# Reading a minibinder's interface with a plant autophagy protein

The starting design is a minibinder of 75 residues with three helices. Its first helix and the extended segment after it lie along one face of the target, an autophagy-related protein from the flowering plant group Pentapetalae, while its other two helices reach across the neighboring surface.

Target sequence: MAKSYFKQEHDLEKRRAEAARIREKYPDRIPVIVEKAERSDIPNIDKKKYLVPADLTVGQFVYVIRKRIKLSAEKAIFIFVDNVLPPTGAIMSAIYEEKKDEDGFLYVTYSGENTFGC

Starting binder sequence: QNFSKKELKELQKYYVVVERIGKYEFKKFLKREIRNYTRNIREYERRLKKDPGSKRLKRQIRQLRKQLISYYRQL

The predicted pose of the binder on its target:
Amino acid sequence: MAKSYFKQEHDLEKRRAEAARIREKYPDRIPVIVEKAERSDIPNIDKKKYLVPADLTVGQFVYVIRKRIKLSAEKAIFIFVDNVLPPTGAIMSAIYEEKKDEDGFLYVTYSGENTFGC
Amino acid sequence: QNFSKKELKELQKYYVVVERIGKYEFKKFLKREIRNYTRNIREYERRLKKDPGSKRLKRQIRQLRKQLISYYRQL
Repeated sequence: MAKSYFKQEHDLEKRRAEAARIREKYPDRIPVIVEKAERSDIPNIDKKKYLVPADLTVGQFVYVIRKRIKLSAEKAIFIFVDNVLPPTGAIMSAIYEEKKDEDGFLYVTYSGENTFGC
Repeated sequence: QNFSKKELKELQKYYVVVERIGKYEFKKFLKREIRNYTRNIREYERRLKKDPGSKRLKRQIRQLRKQLISYYRQL
């Protein structure tokens, strides 16, 4: 079940308008929603909305998420887009163009378990 | 893209405005991620020994190995 709290809290028209405004005004930034996977015991993230440099790699974004959730260095974290574990060297803008939601945001889920690629 | 001071303050009310990471700090992160992925791969390999026909575990290990190689290439 691929539920997003952000989608539940904000209607589609408002989400679409917000993402379009961001992309038009800041074309070098990717609007990203970050949420914790259901049933993962990994710490919650304090902010859902991110403006990510277009040339940032997935691995660099993992670093950002780890810092936001204050995850200890030895704990594993996995990042999923569309229930798929993207390559850590992939560029965020490329993932955005391929996997962005109909509302214009890229949705990223994080988990302490590699459970989506099964 | 550079933001004016005023723009940045306004955006930060609603968004985390992600900044690029220094090379030294990212290299330390890469080394830690490599250790973490190596440990996870070993754990999945132990599970596979107990269930050697599992196509799911084989796929998961393959995915983790691709990620590990990708981290090495960034190091």

The binder's Val16 and Val18 form backbone hydrogen bonds with the target strand carrying Lys49 and Leu51. Helix 2 crosses target Tyr63 and Arg66, and helix 3 runs past target Phe78 and the loop around Thr88.

Every effect described here rests on a computer's assessment of a predicted structure, so neither structures nor outcomes are measured. Each variant is built on and compared with the template, meaning the best design so far. Replacements are always in the binder, and target residues are marked as such.

## Helix 3 and the N-terminus

Problem: The binder's Gln60, in helix 3, hydrogen-bonds to the backbone of target Asn114. Is Gln60Ile expected to keep, gain or lose binding?

Solution: Likely to keep it, so the template stands. Isoleucine gives up the hydrogen bond and packs against target Phe116, perhaps an even trade.

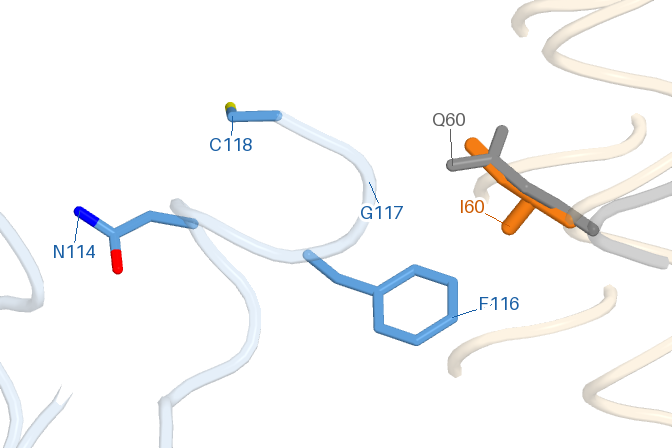
Gln60Ile near target Asn114 and Phe116, with the old side chain gray, the new one orange and target residues blue. Throughout, dashed lines are the polar contacts of just the one model drawn; a bond that most other predictions lack is treated as absent in the text.

Problem: Gln1, at the tip of the chain, only grazes target Asp28 and Arg29. Would Gln1Asn bind less well than the template?

Solution: No, about as well in the prediction, and it is not adopted. Asparagine rests against target Asp28, but a contact at a chain end probably counts for little.

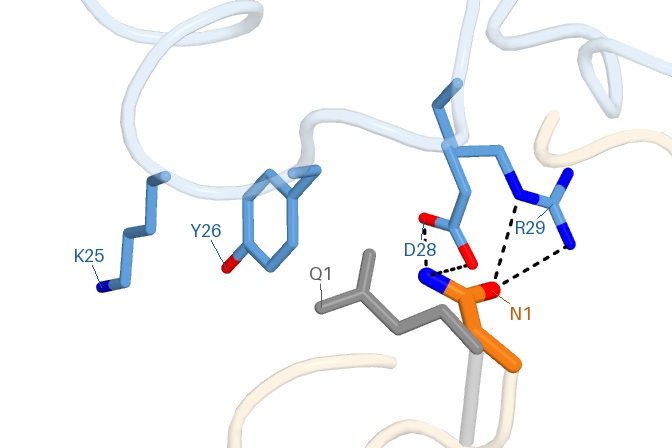
Gln1Asn beside target Asp28 and Arg29.

Problem: Ser70, in helix 3, hydrogen-bonds to target Thr88 and the backbone of target Gly89. Up, down or flat: how does Ser70His affect predicted binding?

Solution: Flat, and serine stays. Histidine loses those bonds and leans on target Pro87, which may compensate.

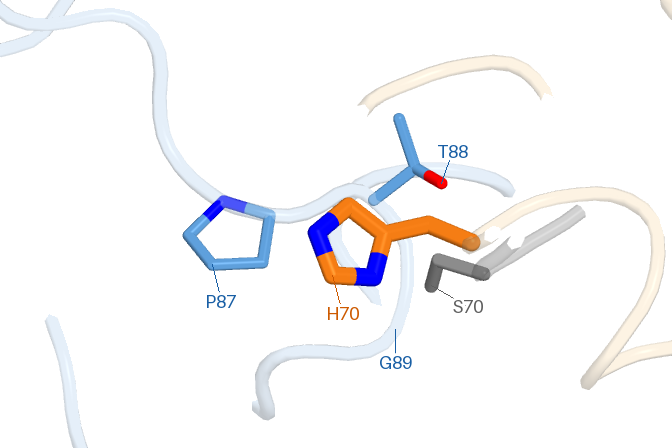
Ser70His beside target Pro87, Thr88 and Gly89.

Problem: Arg56, in helix 3, lies against Cys118, the target's last residue. Is Arg56Lys something I'd regret ordering?

Solution: Not really; predicted binding is unchanged, as is the template. Lysine makes no lasting contact with the target, suggesting that this position is peripheral.

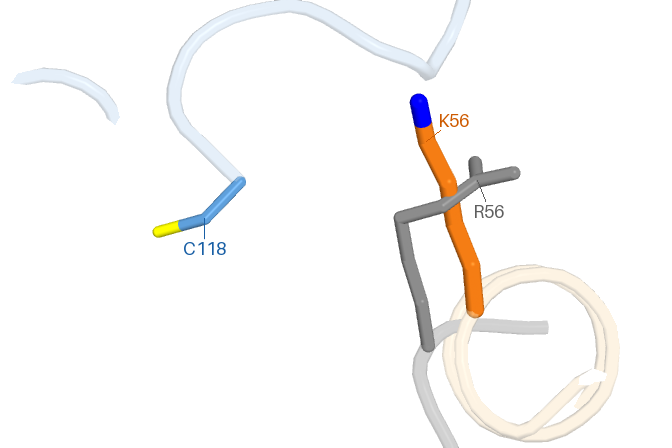
Arg56Lys near target Cys118.

Problem: Leu64, in helix 3, packs against target Phe78. Should we expect Leu64Phe to keep, gain or lose binding?

Solution: Likely to keep it, and leucine is retained. The ring reaches both Phe78 and Phe116 of the target, but the binder's Gln60 and Gln67 lose hydrogen bonds to the target backbone, possibly cancelling any benefit.

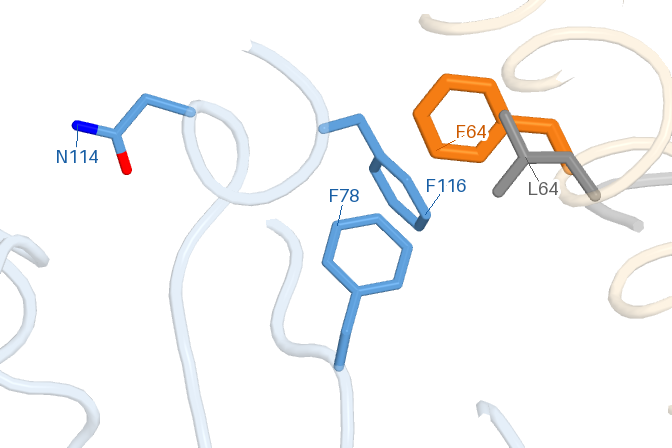
Leu64Phe with target Phe78, Asn114 and Phe116.

## Around the target's Phe78, Tyr26 and Tyr63

Problem: Asn40, in helix 2, just brushes target Ala76 and Phe78. Would Asn40Leu bind less well than the template?

Solution: No, it is predicted to bind better, and it becomes the template. Leucine also just brushes those residues, so its contacts do not explain the gain. It may favor the helix more than asparagine does, or better suit its nonpolar neighbors.

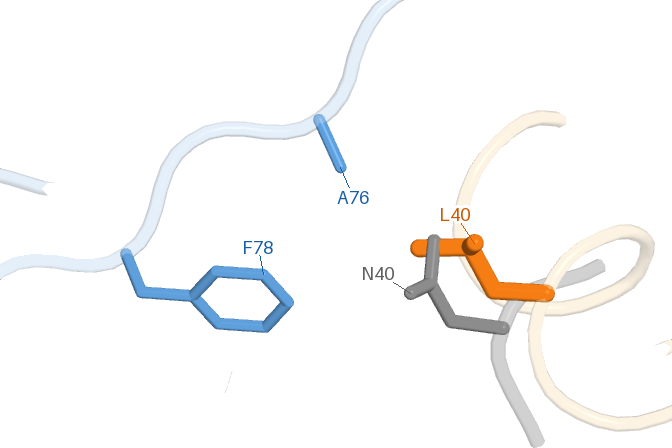
Asn40Leu near target Ala76 and Phe78.

Problem: Phe3, near the N-terminus, packs against target Tyr26 and Arg29; Leu11, in helix 1, against target Tyr26 and Leu51; and Phe29, in helix 2, against target Val62, Tyr63 and Arg66. Is predicted binding up, down or flat with Phe3Arg/Leu11Glu/Phe29Leu?

Solution: Down, by a lot, so the template stands. Arg3 sits near the like charge of target Lys25, Glu11 forms a salt bridge with that lysine, and Leu29 retains only target Tyr63. Lost hydrophobic packing is a plausible cause, though no single replacement can be blamed.

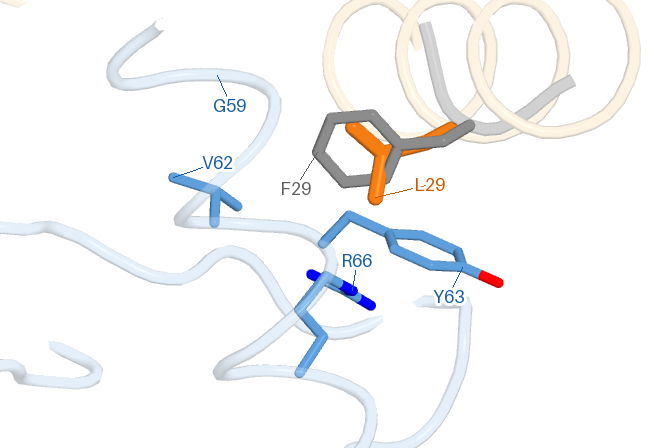
Phe29Leu with target Val62, Tyr63 and Arg66.

Problem: Leu64 still rests on target Phe78. Would I regret ordering Leu64His?

Solution: Not really; expected binding is about the same, and leucine stays. Histidine keeps target Phe78 and adds target Asn114. With phenylalanine also tolerated, this position seems to accept varied side chains that can reach that ring.

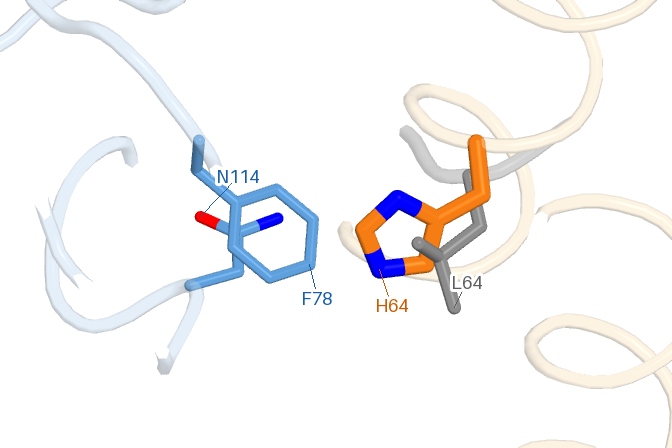
Leu64His with target Phe78 and Asn114.

Problem: Ile21, in the loop before helix 2, packs against target Gln60 and Tyr63. Is Ile21Val predicted to keep, gain or lose binding?

Solution: Likely to keep it, with no change of template. Valine touches the same residues, so isoleucine's extra carbon appears dispensable.

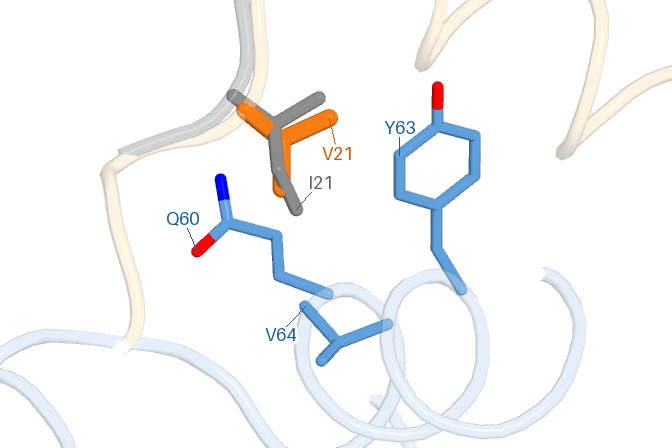
Ile21Val beside target Gln60, Tyr63 and Val64.

## The target's Leu51 patch and the loops past Phe78

Problem: Leu11 covers target Tyr26 and Leu51. Tyr15, in the extended segment, hydrogen-bonds to target Glu18 and packs against target Ile22, Lys49, Tyr50 and Leu51, while Ser70 hydrogen-bonds to target Thr88 and Gly89. Would Leu11Gly/Tyr15Arg/Ser70Pro bind less well than the template?

Solution: Yes, far less well in the prediction, and it is dropped. Gly11 has no stable contact, Arg15 hardly reaches the target strand, and Pro70 rests on target Thr88 without serine's hydrogen bonds. Uncovering the hydrophobic patch probably hurts, and proline may also strain helix 3.

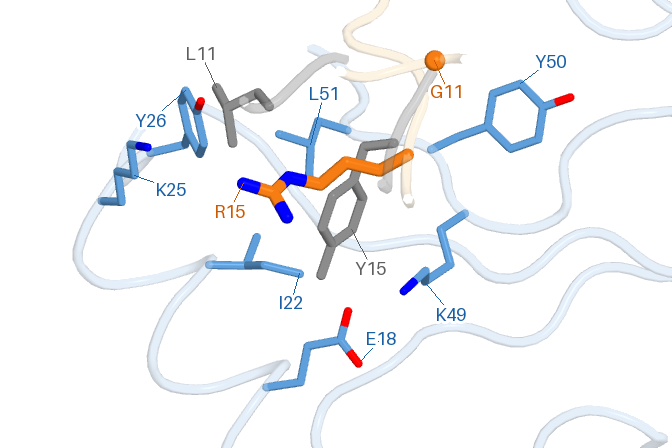
Tyr15Arg and Leu11Gly near target Ile22, Tyr26, Lys49 and Leu51.

Problem: Glu7, in helix 1, now only skims target Lys25 and Tyr26, and Leu11 sits on target Tyr26 and Leu51. Asn36, in helix 2, hydrogen-bonds to the backbone of target Ala73 and touches target Glu74. Up, down or flat for Glu7Phe/Leu11Asp/Asn36Phe?

Solution: Predicted binding is sharply down, and the template holds. Phe7 remains marginal, and Phe36 trades the hydrogen bond for packing along target Glu74 to Ala76. Asp11 forms salt bridges with target Arg21 and Lys25 and hydrogen-bonds to target Tyr26, but leaves target Leu51. New polar contacts may be a poor substitute for nonpolar cover here.

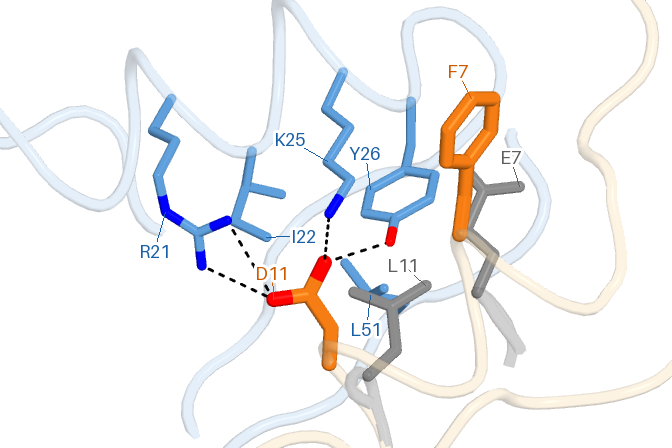
Leu11Asp and Glu7Phe near target Arg21, Lys25, Tyr26 and Leu51.

Problem: Tyr15 lies between target Ile22 and the Lys49 to Leu51 strand, hydrogen-bonded to target Glu18. Gln63 and Gln67, in helix 3, both touch target Leu85. Is Tyr15Phe/Gln63Met/Gln67Tyr an order I'd regret?

Solution: No, it improves predicted binding and becomes the template. Phe15 loses the hydrogen bond but keeps the packing. Met63 reaches target Phe78, Phe80 and Leu85, while Tyr67 packs against target Phe78, Leu85 and Thr88 and hydrogen-bonds to the backbone of target Ile79. Fuller cover of this hydrophobic surface is a likely reason, although the credit belongs to the set.

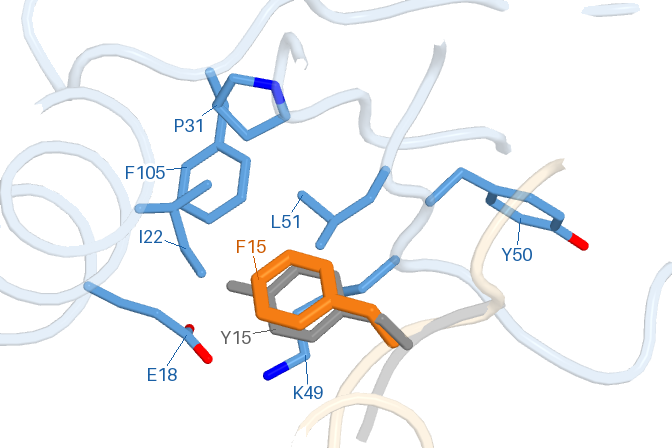
Tyr15Phe among target Glu18, Ile22, Lys49 and Leu51.

Problem: Phe3 rests on target Tyr26 and Arg29, and Phe26, in helix 2, on target Gly59 and Gln60. Ser70 touches target Pro87 and hydrogen-bonds to target Thr88. Is Phe3Ala/Phe26Leu/Ser70Tyr expected to keep, gain or lose binding?

Solution: Likely to lose binding, so it is set aside. Ala3 no longer reaches target Arg29, and Leu26 loses target Gly59. Tyr70 spreads over target Pro86 to Thr88, but the binder's Met63 loses target Leu85. Either the missing rings or the added bulk could be responsible.

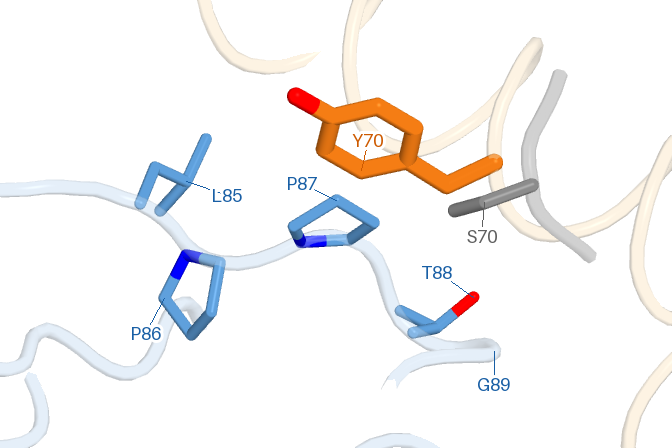
Ser70Tyr along target Leu85 to Gly89.

## Helix 2 and the flanking patches

Problem: Tyr37, in helix 2, packs against target Ala76 and Phe78 and hydrogen-bonds to the backbone of target Ile77. Would Tyr37His bind less well than the template?

Solution: No, about as well in the model, and tyrosine stays. Histidine keeps only target Phe78, so the other contacts may be optional.

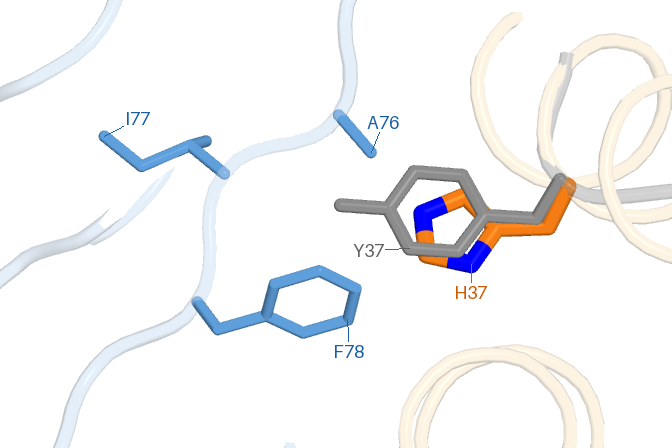
Tyr37His beside target Ala76, Ile77 and Phe78.

Problem: Glu7 skims target Lys25 and Tyr26, Phe15 nestles against target Glu18, Ile22 and Lys49 to Leu51, and Phe26 covers target Gly59 and Gln60. Does Glu7Arg/Phe15Met/Phe26Leu send predicted binding up or down, or leave it flat?

Solution: Down, and the template stands. Arg7 touches target Tyr26 but approaches the like charge of target Lys25. Met15 loses target Glu18, and Leu26 again loses target Gly59. Charge repulsion and thinner packing may both contribute.

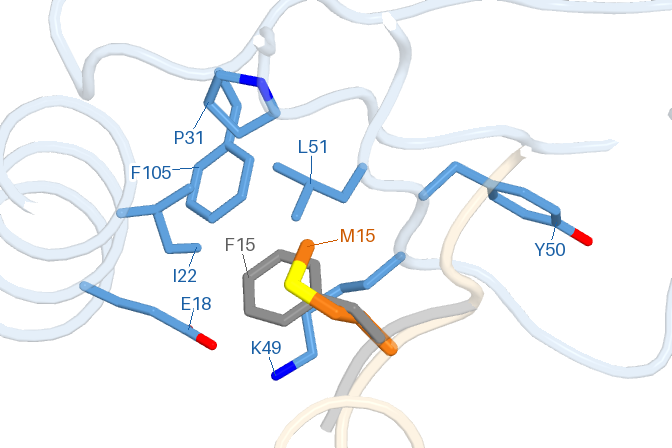
Phe15Met among target Glu18, Ile22, Lys49 and Leu51.

Problem: Phe15 sits by target Ile22 and Leu51. Met63 and Tyr67 share target Phe78 and Leu85, and Tyr67 also bonds to the backbone of target Ile79. Would I regret ordering Phe15Tyr/Met63Leu/Tyr67Gln?

Solution: Probably; predicted binding gets worse, and the variant is not kept. Tyr15 regains its hydrogen bond to target Glu18, but Leu63 merely grazes target Asn114 and Gln67 holds only target Leu85. This supports the idea that packing around target Phe78 matters, without isolating any one position.

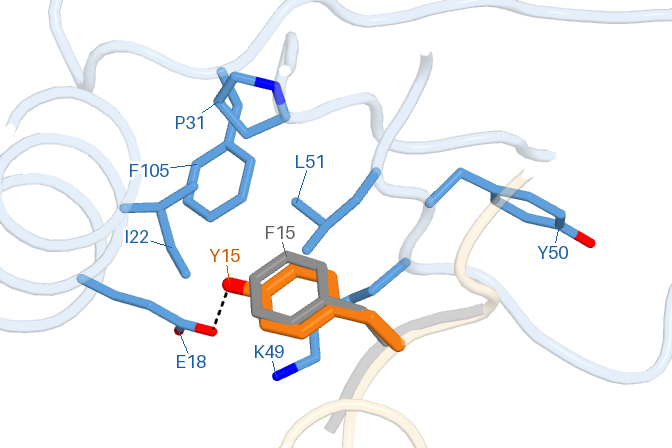
Phe15Tyr with target Glu18, Ile22, Lys49 and Leu51.

Problem: Leu11 packs against target Tyr26 and Leu51. In helix 2, Arg32 touches target Ala73 near the like charge of target Arg66, and Asn36 hydrogen-bonds to the backbone of target Ala73 and touches target Glu74. Should Leu11Phe/Arg32Lys/Asn36Pro keep, gain or lose binding?

Solution: Likely to lose binding, and heavily, so the template is unchanged. Phe11 shifts to target Glu18, abandoning both of leucine's partners, and Lys32 makes no persistent contact. Pro36 packs along target Glu74 to Ala76 but loses the hydrogen bond and may distort the helix. The move at position 11 hints that shape matters as well as hydrophobicity.

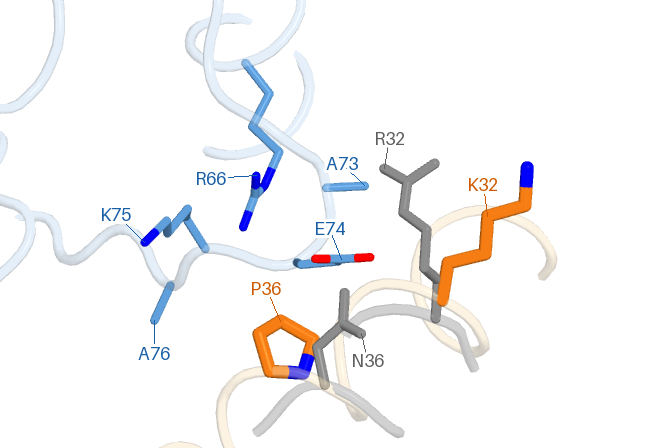
Asn36Pro and Arg32Lys near target Arg66 and Ala73 to Ala76.

## The whole interface

The best design carries Tyr15Phe/Asn40Leu/Gln63Met/Gln67Tyr. It is predicted to bind far better than the starting design, with a confidently modelled interface.

Final binder sequence: QNFSKKELKELQKYFVVVERIGKYEFKKFLKREIRNYTRLIREYERRLKKDPGSKRLKRQIRMLRKYLISYYRQL

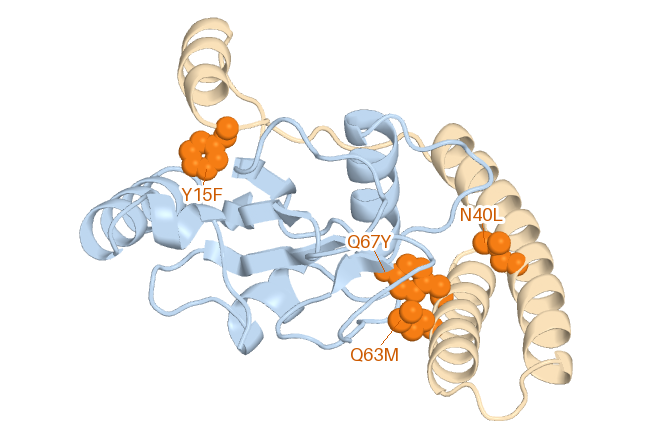
The final complex, with the target pale blue, the binder pale orange and side chains that differ from the start as orange spheres.

The predictions favor a binder that pairs with the target's strand through Val16 and Val18, which are never varied here, and covers the hydrophobic surfaces around it. That means leucine at 11 against target Tyr26 and Leu51, an aromatic ring at 15 beside target Ile22, and phenylalanines at 3, 26 and 29. Every variant that replaces Leu11 is predicted to be far worse, though each carries other replacements too.

Around target Phe78 and Leu85, the predictions favor Met63 and Tyr67, adopted together with Phe15, over glutamines. Leucine at 40 is the only replacement predicted to help on its own. Positions 1, 21, 37, 56, 60, 64 and 70 each tolerate at least one alternative.

With the caution that the evidence comes from combined replacements, the predictions argue against trading nonpolar packing for charges, placing arginine near target Lys25, shrinking the interface phenylalanines and putting proline inside the helices.